Engineer: The target is an anti-sigma factor, with this sequence: MKYTSLSPYIILRKMLDKINNASSKGVEFDLTLKDVHDLFNKGNGLCAYSGEEFKNAPDITIERINPLKGYVRGNVCLVRANANCAKAHVDTLMHSDLVDLKTKERILKLSLKMVRQEIKDKAIEEERRIENDATRTSRLAEMTKAMRGLK

The starting minibinder is: MSEKQKEWFIREATQFGEWIRAAGIEDPADFDREIQEFLELIRNEIPDEPEFVDALERRIREVAQ

Predicted structure:
Amino acid sequence: MKYTSLSPYIILRKMLDKINNASSKGVEFDLTLKDVHDLFNKGNGLCAYSGEEFKNAPDITIERINPLKGYVRGNVCLVRANANCAKAHVDTLMHSDLVDLKTKERILKLSLKMVRQEIKDKAIEEERRIENDATRTSRLAEMTKAMRGLK
Amino acid sequence: MSEKQKEWFIREATQFGEWIRAAGIEDPADFDREIQEFLELIRNEIPDEPEFVDALERRIREVAQ
């Protein structure tokens, strides 16, 4: 069969789930079977946010990238249900009217810088852990050898 | 059912028909089963529109041929 890892029946079910919710909120829905199938194949069957494989069909969610726009070509991706929950905090910021778009941009730029530094720091910690484990293993080997020599 | 909803369903039926044609299903029983499985999802969503679902089936079969 030419359509492969994501069946049209699963795609239709996902679209029908979103159409009803979108309609009640006045959100545009204009995706097709082809649009969703192409997203799945382009993403190699991986969550667009985490890069993790989907567990099963219920774990696949059609997500709006910009929550201020509709379910339309160019504004959707496929994500795991858990990653969708994590992104909801960004959606809350985008919907907020407490600050303007320039302030949202500044917050997001600083947040990106913060995350990049945390990635660096974690890499340094992991390198130190590997060195410490190698040293401990080497010490245990030396102790074992010394104990054999005392016999 | 709104005119926009009808247009959406007709477009999806057309794309499914193209998908079935591309699949090259030779066994008539398998061909019919695939179409009915797709239509059952739609019947469950719009249970009050059986004549429209029949029209969608005709569209699928026309495109799939």
């Amino acid at each position: 069969m030419k359509y492969t890892s994501l069946s049209p029946y699963i795609i239709l079910r996902k679209m029908l789930d979103k159409i009803n919710n979108a309609s009640s909120k006045g959100v545009e829905f204009d995706l097709t079977l082809k649009d969703v199938h192409d997203l799945f194949n382009k993403g190699n069957g991986l969550c667009a946010y985490s890069g993790e494989e989907f567990k099963n069909a219920p774990d696949i969610t059609i997500e709006r990238i910009n929550p201020l726009k509709g379910y339309v070509r160019g504004n959707v991706c496929l994500v795991r249900a858990n990653a969708n929950c994590a992104k909801a905090h960004v959606d809350t910021l985008m919907h907020s009217d407490l600050v303007d778009l320039k302030t949202k941009e500044r917050i997001l730029k600083l947040s990106l810088k913060m995350v990049r530094q945390e990635i660096k720091d974690k890499a340094i910690e992991e390198e130190r852990r590997i060195e410490n484990d190698a040293t401990r293993t080497s010490r245990l080997a030396e102790m074992t050898k010394a104990m054999r020599g005392l016999k | 059912m709104s005119e926009k909803q009808k247009e959406w369903f007709i477009r999806e039926a057309t794309q499914f028909g193209e998908w079935i044609r591309a699949a090259g299903i030779e066994d008539p029983a398998d061909f019919d089963r695939e179409i009915q499985e797709f239509l059952e999802l739609i019947r469950n969503e719009i249970p009050d529109e059986p004549e429209f679902v029949d029209a969608l089936e005709r569209r699928i079969r026309e495109v799939a041929q």

Analyst: All structures and binding changes here are computed predictions, not laboratory measurements.

Engineer: With the starting design as the reference, what do F16M and L41A do together?

Analyst: They bring a large predicted loss. In the reference, F16 on the binder's first helix lies against target P8 and Y9, and L41 on its second helix against target Y9 and L12. The mutant cannot be placed reliably on the target. Thinner hydrophobic cover may be why, but neither mutation can be blamed alone.

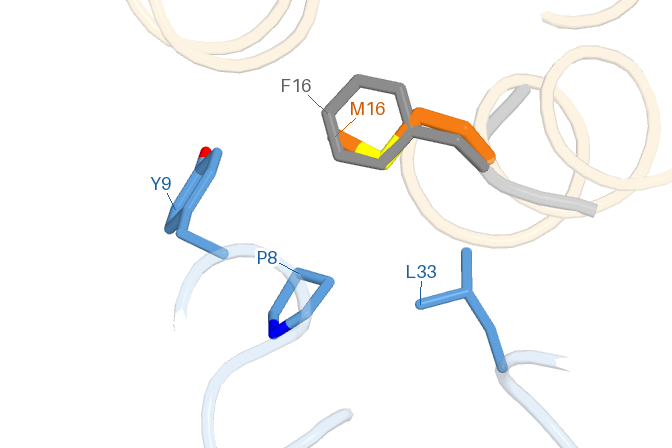
F16M near target P8, Y9 and L33, with the mutant overlaid on the reference pose, the old side chain gray, the new one orange and target residues blue. In every panel, a dashed line is a polar contact in that particular model; the description keeps to bonds found in a majority of the models.

Engineer: What about E37R with E45H, both on the second helix?

Analyst: The modelled interface improves greatly, and this mutant becomes the reference. Binder R37 rests on target Y9, as the glutamate did. Binder H45 keeps the contact with target L16 but gives up a hydrogen bond to target N20, and binder Q15 loses its bond to target T32. These contacts don't explain the gain. Removing negative charges beside a hydrophobic patch may help, though the mutations' effects can't be separated.

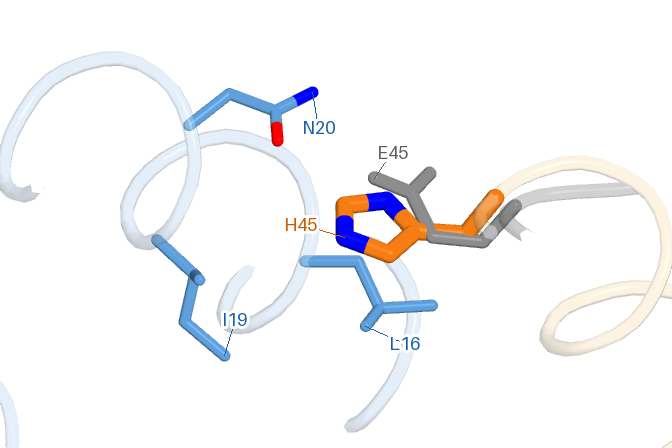
E45H beside target L16, I19 and N20.

Engineer: How does E12L on the first helix fare with F38Y on the second?

Analyst: The pair is disfavored by the calculation. Binder E12 touches target T32 and hydrogen-bonds to the target's L33 backbone. Leucine cannot make that bond and instead meets target M15, L16 and I19. The pose shifts, and binder W8 loses its hold on target M15, L16 and L31. At binder position 38, tyrosine keeps target L12 but loses Y9 and L33. Either mutation could be responsible.

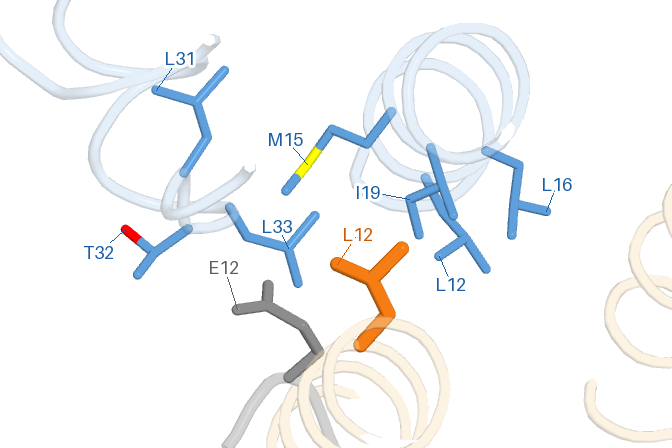
E12L among target L12, M15, L16, I19, T32 and L33.

Engineer: And L41V alone?

Analyst: That is predicted to diminish binding. Valine touches target L12 and R13 but no longer Y9, and the backbone of binder E34 loses its hydrogen bond to that tyrosine. The shorter side chain probably cannot span target Y9 and L12 as leucine does.

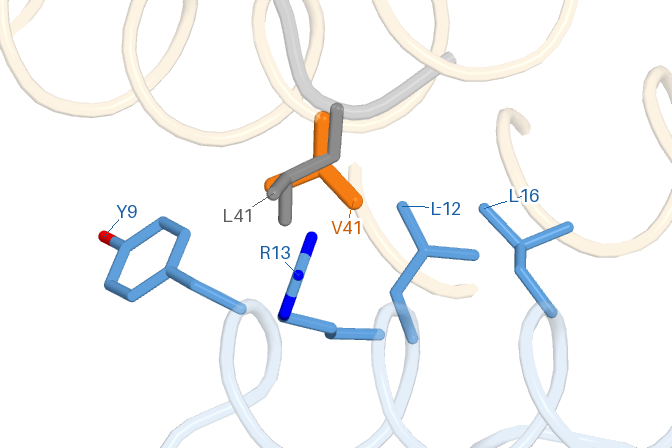
L41V with target Y9, L12, R13 and L16.

Engineer: What happens with a small polar residue, E12S?

Analyst: It is predicted to be tolerated, with no real gain, so the reference stays. Serine only grazes target L33, lacking glutamate's bond to that backbone and its contact with target T32. Binder Q15 regains its hydrogen bond to T32, which may compensate.

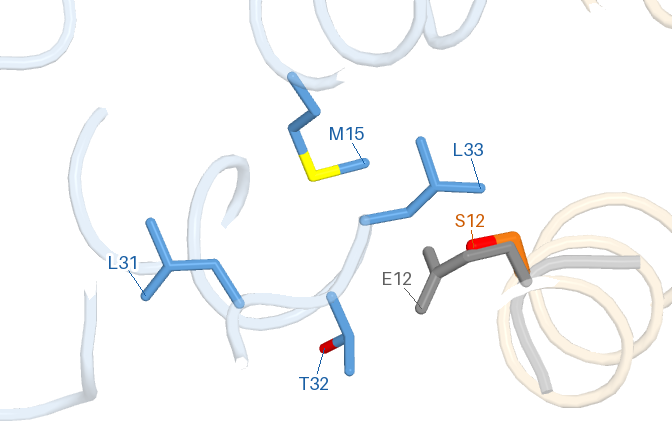
E12S near target M15, L31, T32 and L33.

Engineer: How does L41I compare with the reference?

Analyst: The calculation rates them about equal. Isoleucine keeps leucine's contacts with target Y9 and L12 and adds R13. Valine also reaches that arginine, so the difference between these branched side chains plausibly lies in reaching the tyrosine.

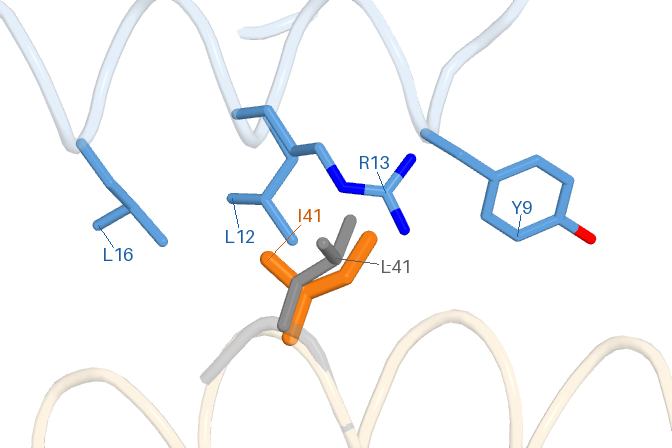
L41I with target Y9, L12, R13 and L16.

Engineer: What does W8P do in the first helix?

Analyst: The modelled interface deteriorates sharply, leaving no dependable pose. Binder W8 nestles against target M15, L16, I19 and F29 and hydrogen-bonds to the target's L31 backbone. Proline has neither the broad ring nor its hydrogen-bond donor, and it may also distort the helix.

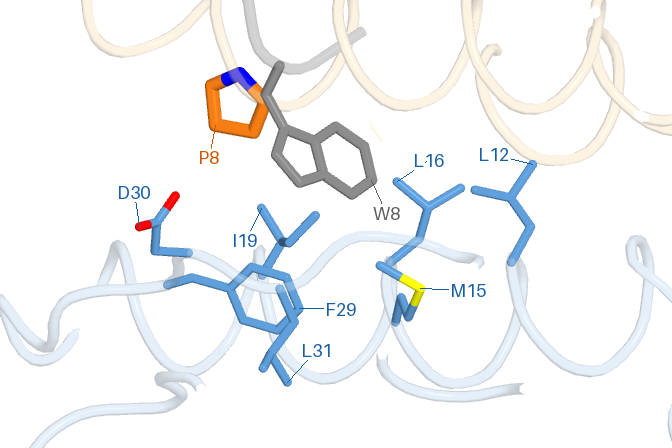
W8P with target M15, L16, I19, F29 and L31.

Engineer: And replacing an aromatic ring through F38M?

Analyst: Predicted binding is essentially unchanged. Binder F38 contacts target Y9, L12 and L33, while methionine contacts target P8, Y9 and L12. A flexible hydrophobic chain seems able to fill much the same space. The reference keeps phenylalanine.

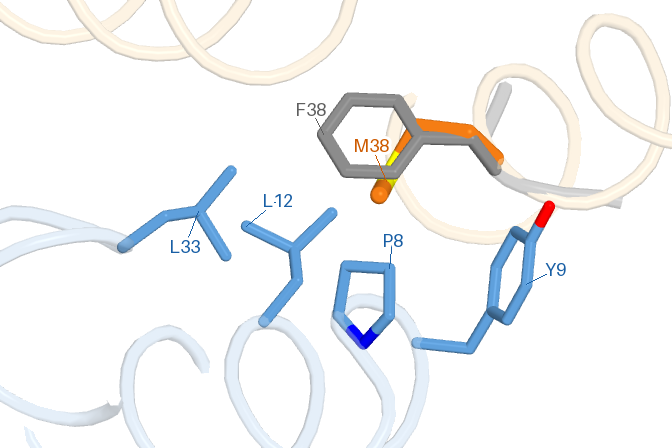
F38M among target P8, Y9, L12 and L33.

Engineer: What comes of R37W?

Analyst: It is predicted to be very damaging. Tryptophan sits against target Y9 just as arginine does, but that tyrosine loses its contact with binder F16 and its hydrogen bonds to binder E34. The bulky, rigid ring may disturb the fit around it.

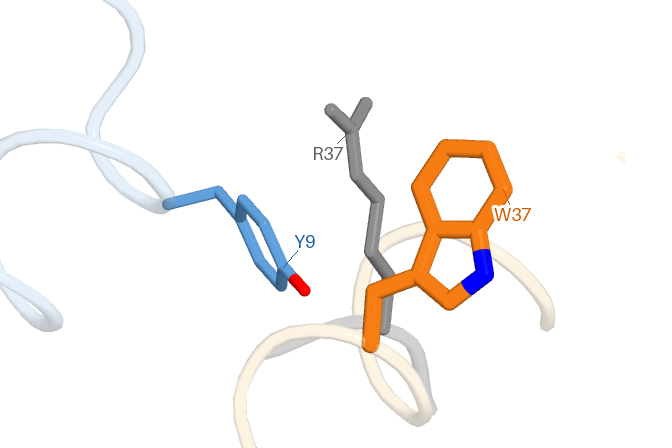
R37W beside target Y9.

Engineer: How about reversing a nearby charge with E34R?

Analyst: The calculation is indifferent to it. Binder E34 hydrogen-bonds to target Y9 through both side chain and backbone, and arginine retains only the backbone bond. That suggests the side-chain bond and negative charge contribute little.

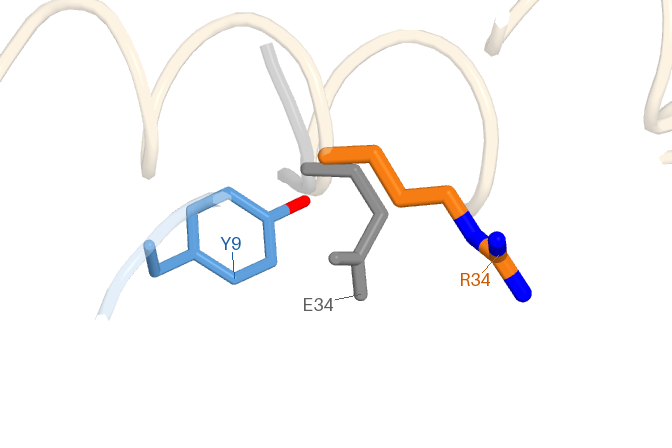
E34R beside target Y9.

Engineer: And E34I combined with I42V, further along the same helix?

Analyst: That mutant is strongly disfavored. Binder I34 keeps just the backbone bond to target Y9. Binder V42 hardly reaches target L12, which the original isoleucine leans on, and binder F38 loses target L33. Looser hydrophobic packing is a reasonable suspect, but neither mutation is seen alone.

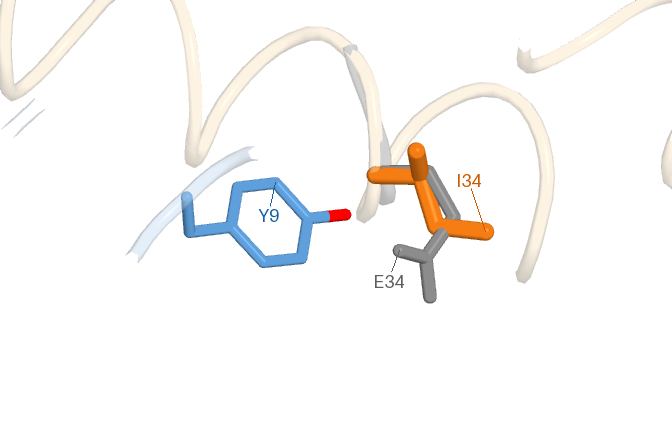
E34I beside target Y9.

Engineer: What if position 41 takes a charge, as in L41E?

Analyst: The result is a predicted loss. Glutamate keeps target L12 and forms a salt bridge with target R13, but it leaves target Y9, which also loses its backbone bond from binder E34. The pattern resembles L41V, and the ion pair apparently cannot replace leucine's nonpolar packing.

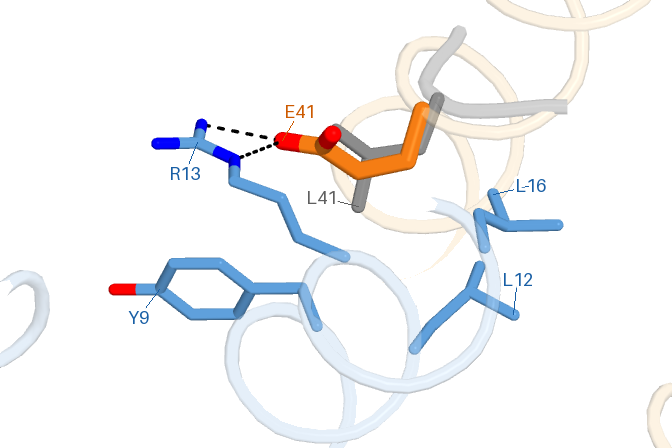
L41E with target Y9, L12, R13 and L16.

Engineer: Back on the first helix, what does E12N do?

Analyst: It is predicted to boost binding, and it joins R37 and H45 in the new reference. Asparagine preserves the contact with target T32 and the bond to the target's L33 backbone, and now also fits against L33. Binder Q15 gains a hydrogen bond to target T32 and contact with K34, while binder R11 slips off T32. A short neutral amide seems to suit this junction of target loop and helix.

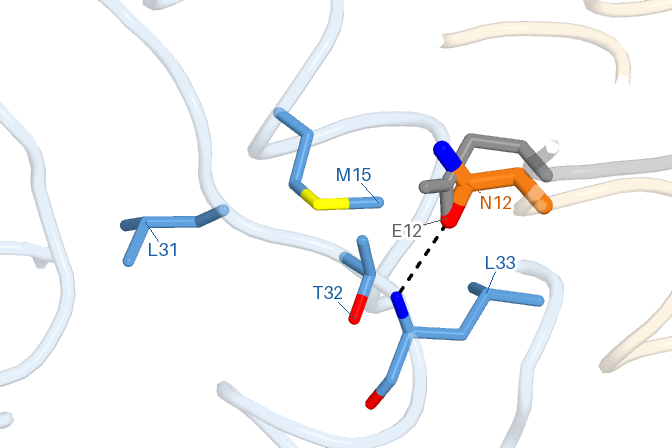
E12N near target M15, L31, T32 and L33.

Engineer: From that reference, how does F16L fare?

Analyst: It comes out neutral in the calculation and is not kept. Leucine holds target P8 but loses Y9, as do binder E34 and F38. New contacts, including binder W19 with target I11, may offset this. R37W loses several of the same contacts, so their loss alone probably doesn't explain that mutant's outcome.

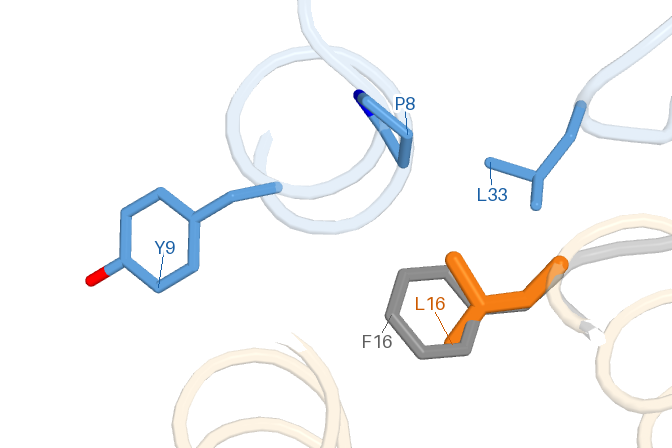
F16L near target P8, Y9 and L33.

Engineer: What about E34M?

Analyst: The modelled interface holds steady. Like arginine, methionine drops the side-chain hydrogen bond to target Y9 and keeps the backbone one, again suggesting that the carboxylate is dispensable.

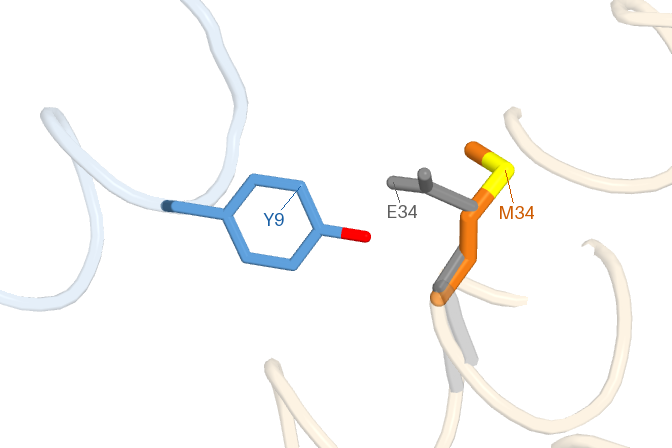
E34M beside target Y9.

Engineer: And W8P together with Q15M, also on the first helix?

Analyst: There is a large predicted loss. Proline merely brushes target F29, and the tryptophan's other contacts vanish. Methionine lies along target T32, L33 and K34 without glutamine's hydrogen bonds to them. W8P alone is very damaging in the earlier reference, so it could account for this, leaving the effect of Q15M unknown.

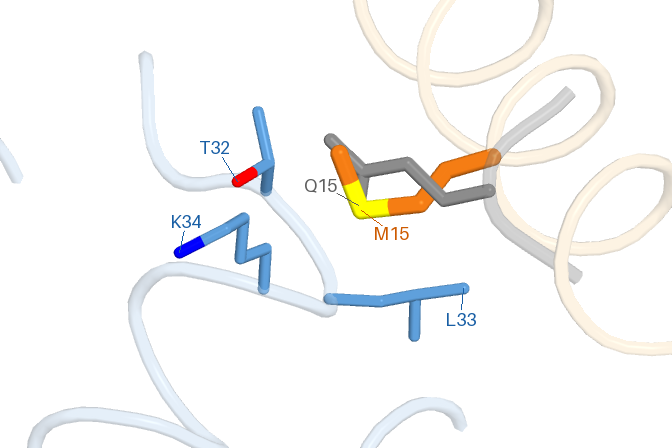
Q15M with target T32, L33 and K34.

Engineer: What does an aromatic residue do at position 12, with N12F?

Analyst: It is predicted to diminish binding severely. Phenylalanine abandons target T32 and L33, backbone bond included, for target L12, M15 and I19. Binder W8 loses target L16, and binder Q15 loses its bonds to target T32 and K34. As in the mutant containing E12L, a hydrophobic side chain here appears to intrude on the tryptophan's patch.

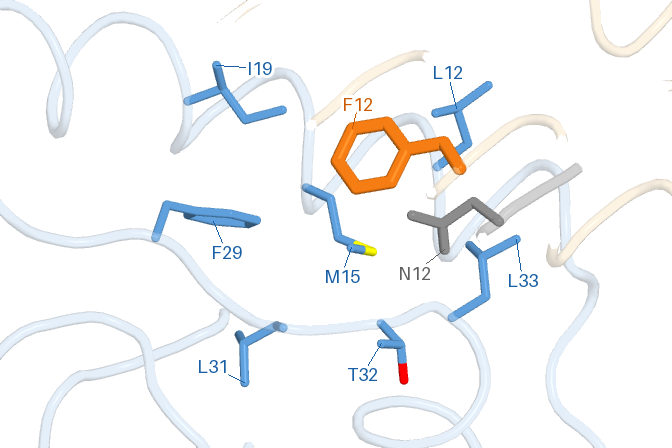
N12F among target L12, M15, I19, T32 and L33.

Engineer: How does R37K compare?

Analyst: Lysine is predicted to be tolerated, without advantage, so arginine stays. Both rest on target Y9. A long, flexible chain with a positive tip can sit well against an aromatic ring, which may be why they are interchangeable.

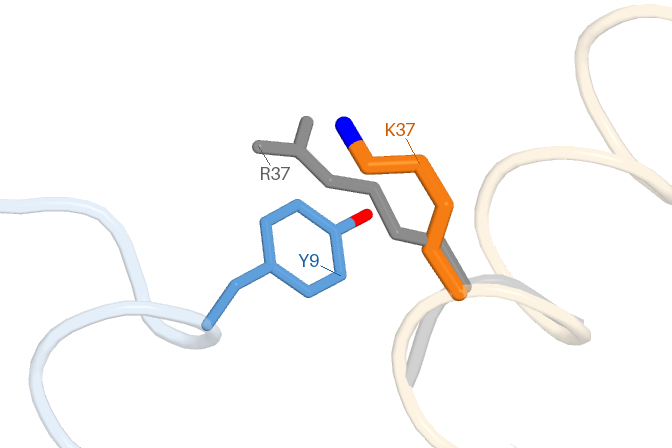
R37K beside target Y9.

Engineer: And Q15E?

Analyst: Predicted binding barely moves. Glutamate keeps the hydrogen bonds to target T32 and the backbone of target L33 and K34, and lies against each. Its shape resembles glutamine's and both accept hydrogen bonds, which probably matters more here than charge.

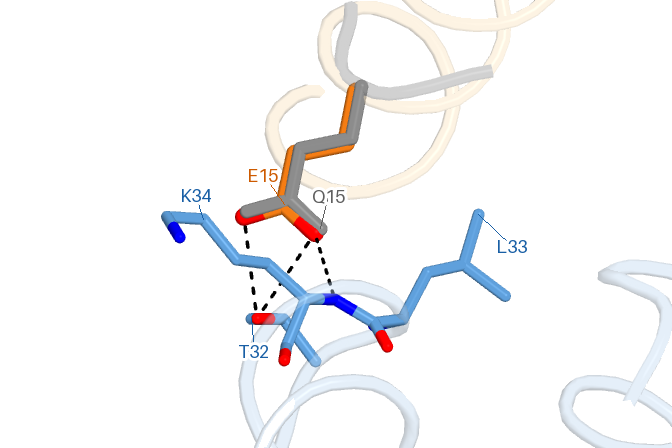
Q15E with target T32, L33 and K34.

Engineer: Which design ranks highest overall?

Analyst: The one carrying E12N, E37R and E45H, which is strongly favored over the start and has a confidently predicted interface. Its sequence is: MSEKQKEWFIRNATQFGEWIRAAGIEDPADFDREIQRFLELIRNHIPDEPEFVDALERRIREVAQ

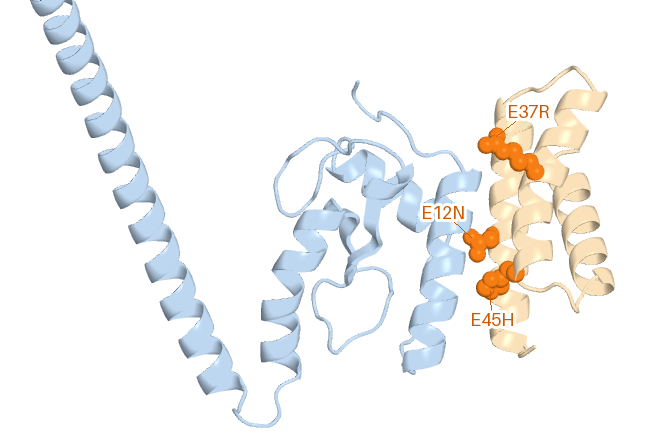
The whole final complex, with the target pale blue, the binder pale orange and side chains that differ from the start as orange spheres.

Engineer: So what does this target want from a binder?

Analyst: The predictions favor hydrophobic packing bordered by hydrogen bonds to the target's backbone. On the binder's first helix, W8 covers target M15, L16, I19 and F29, while binder F9 touches target L16 and binder R11 pairs with target D30. Binder position 12 does best with asparagine, and position 15 takes glutamine or glutamate to bond with target T32 through K34. Binder position 16 accepts phenylalanine or leucine against target P8.

On the second helix, the predictions favor covering target Y9 and L12 with phenylalanine or methionine at binder position 38, leucine or isoleucine at 41, and the original isoleucine at 42. They also favor arginine or lysine at 37 together with histidine at 45, while 34 tolerates glutamate, arginine or methionine.

They disfavor proline at binder position 8, a large hydrophobic residue at 12, tryptophan at 37, and valine or glutamate at 41. The pairs F16M with L41A, E12L with F38Y, and E34I with I42V are also predicted to be damaging, though each mutation's share is unresolved.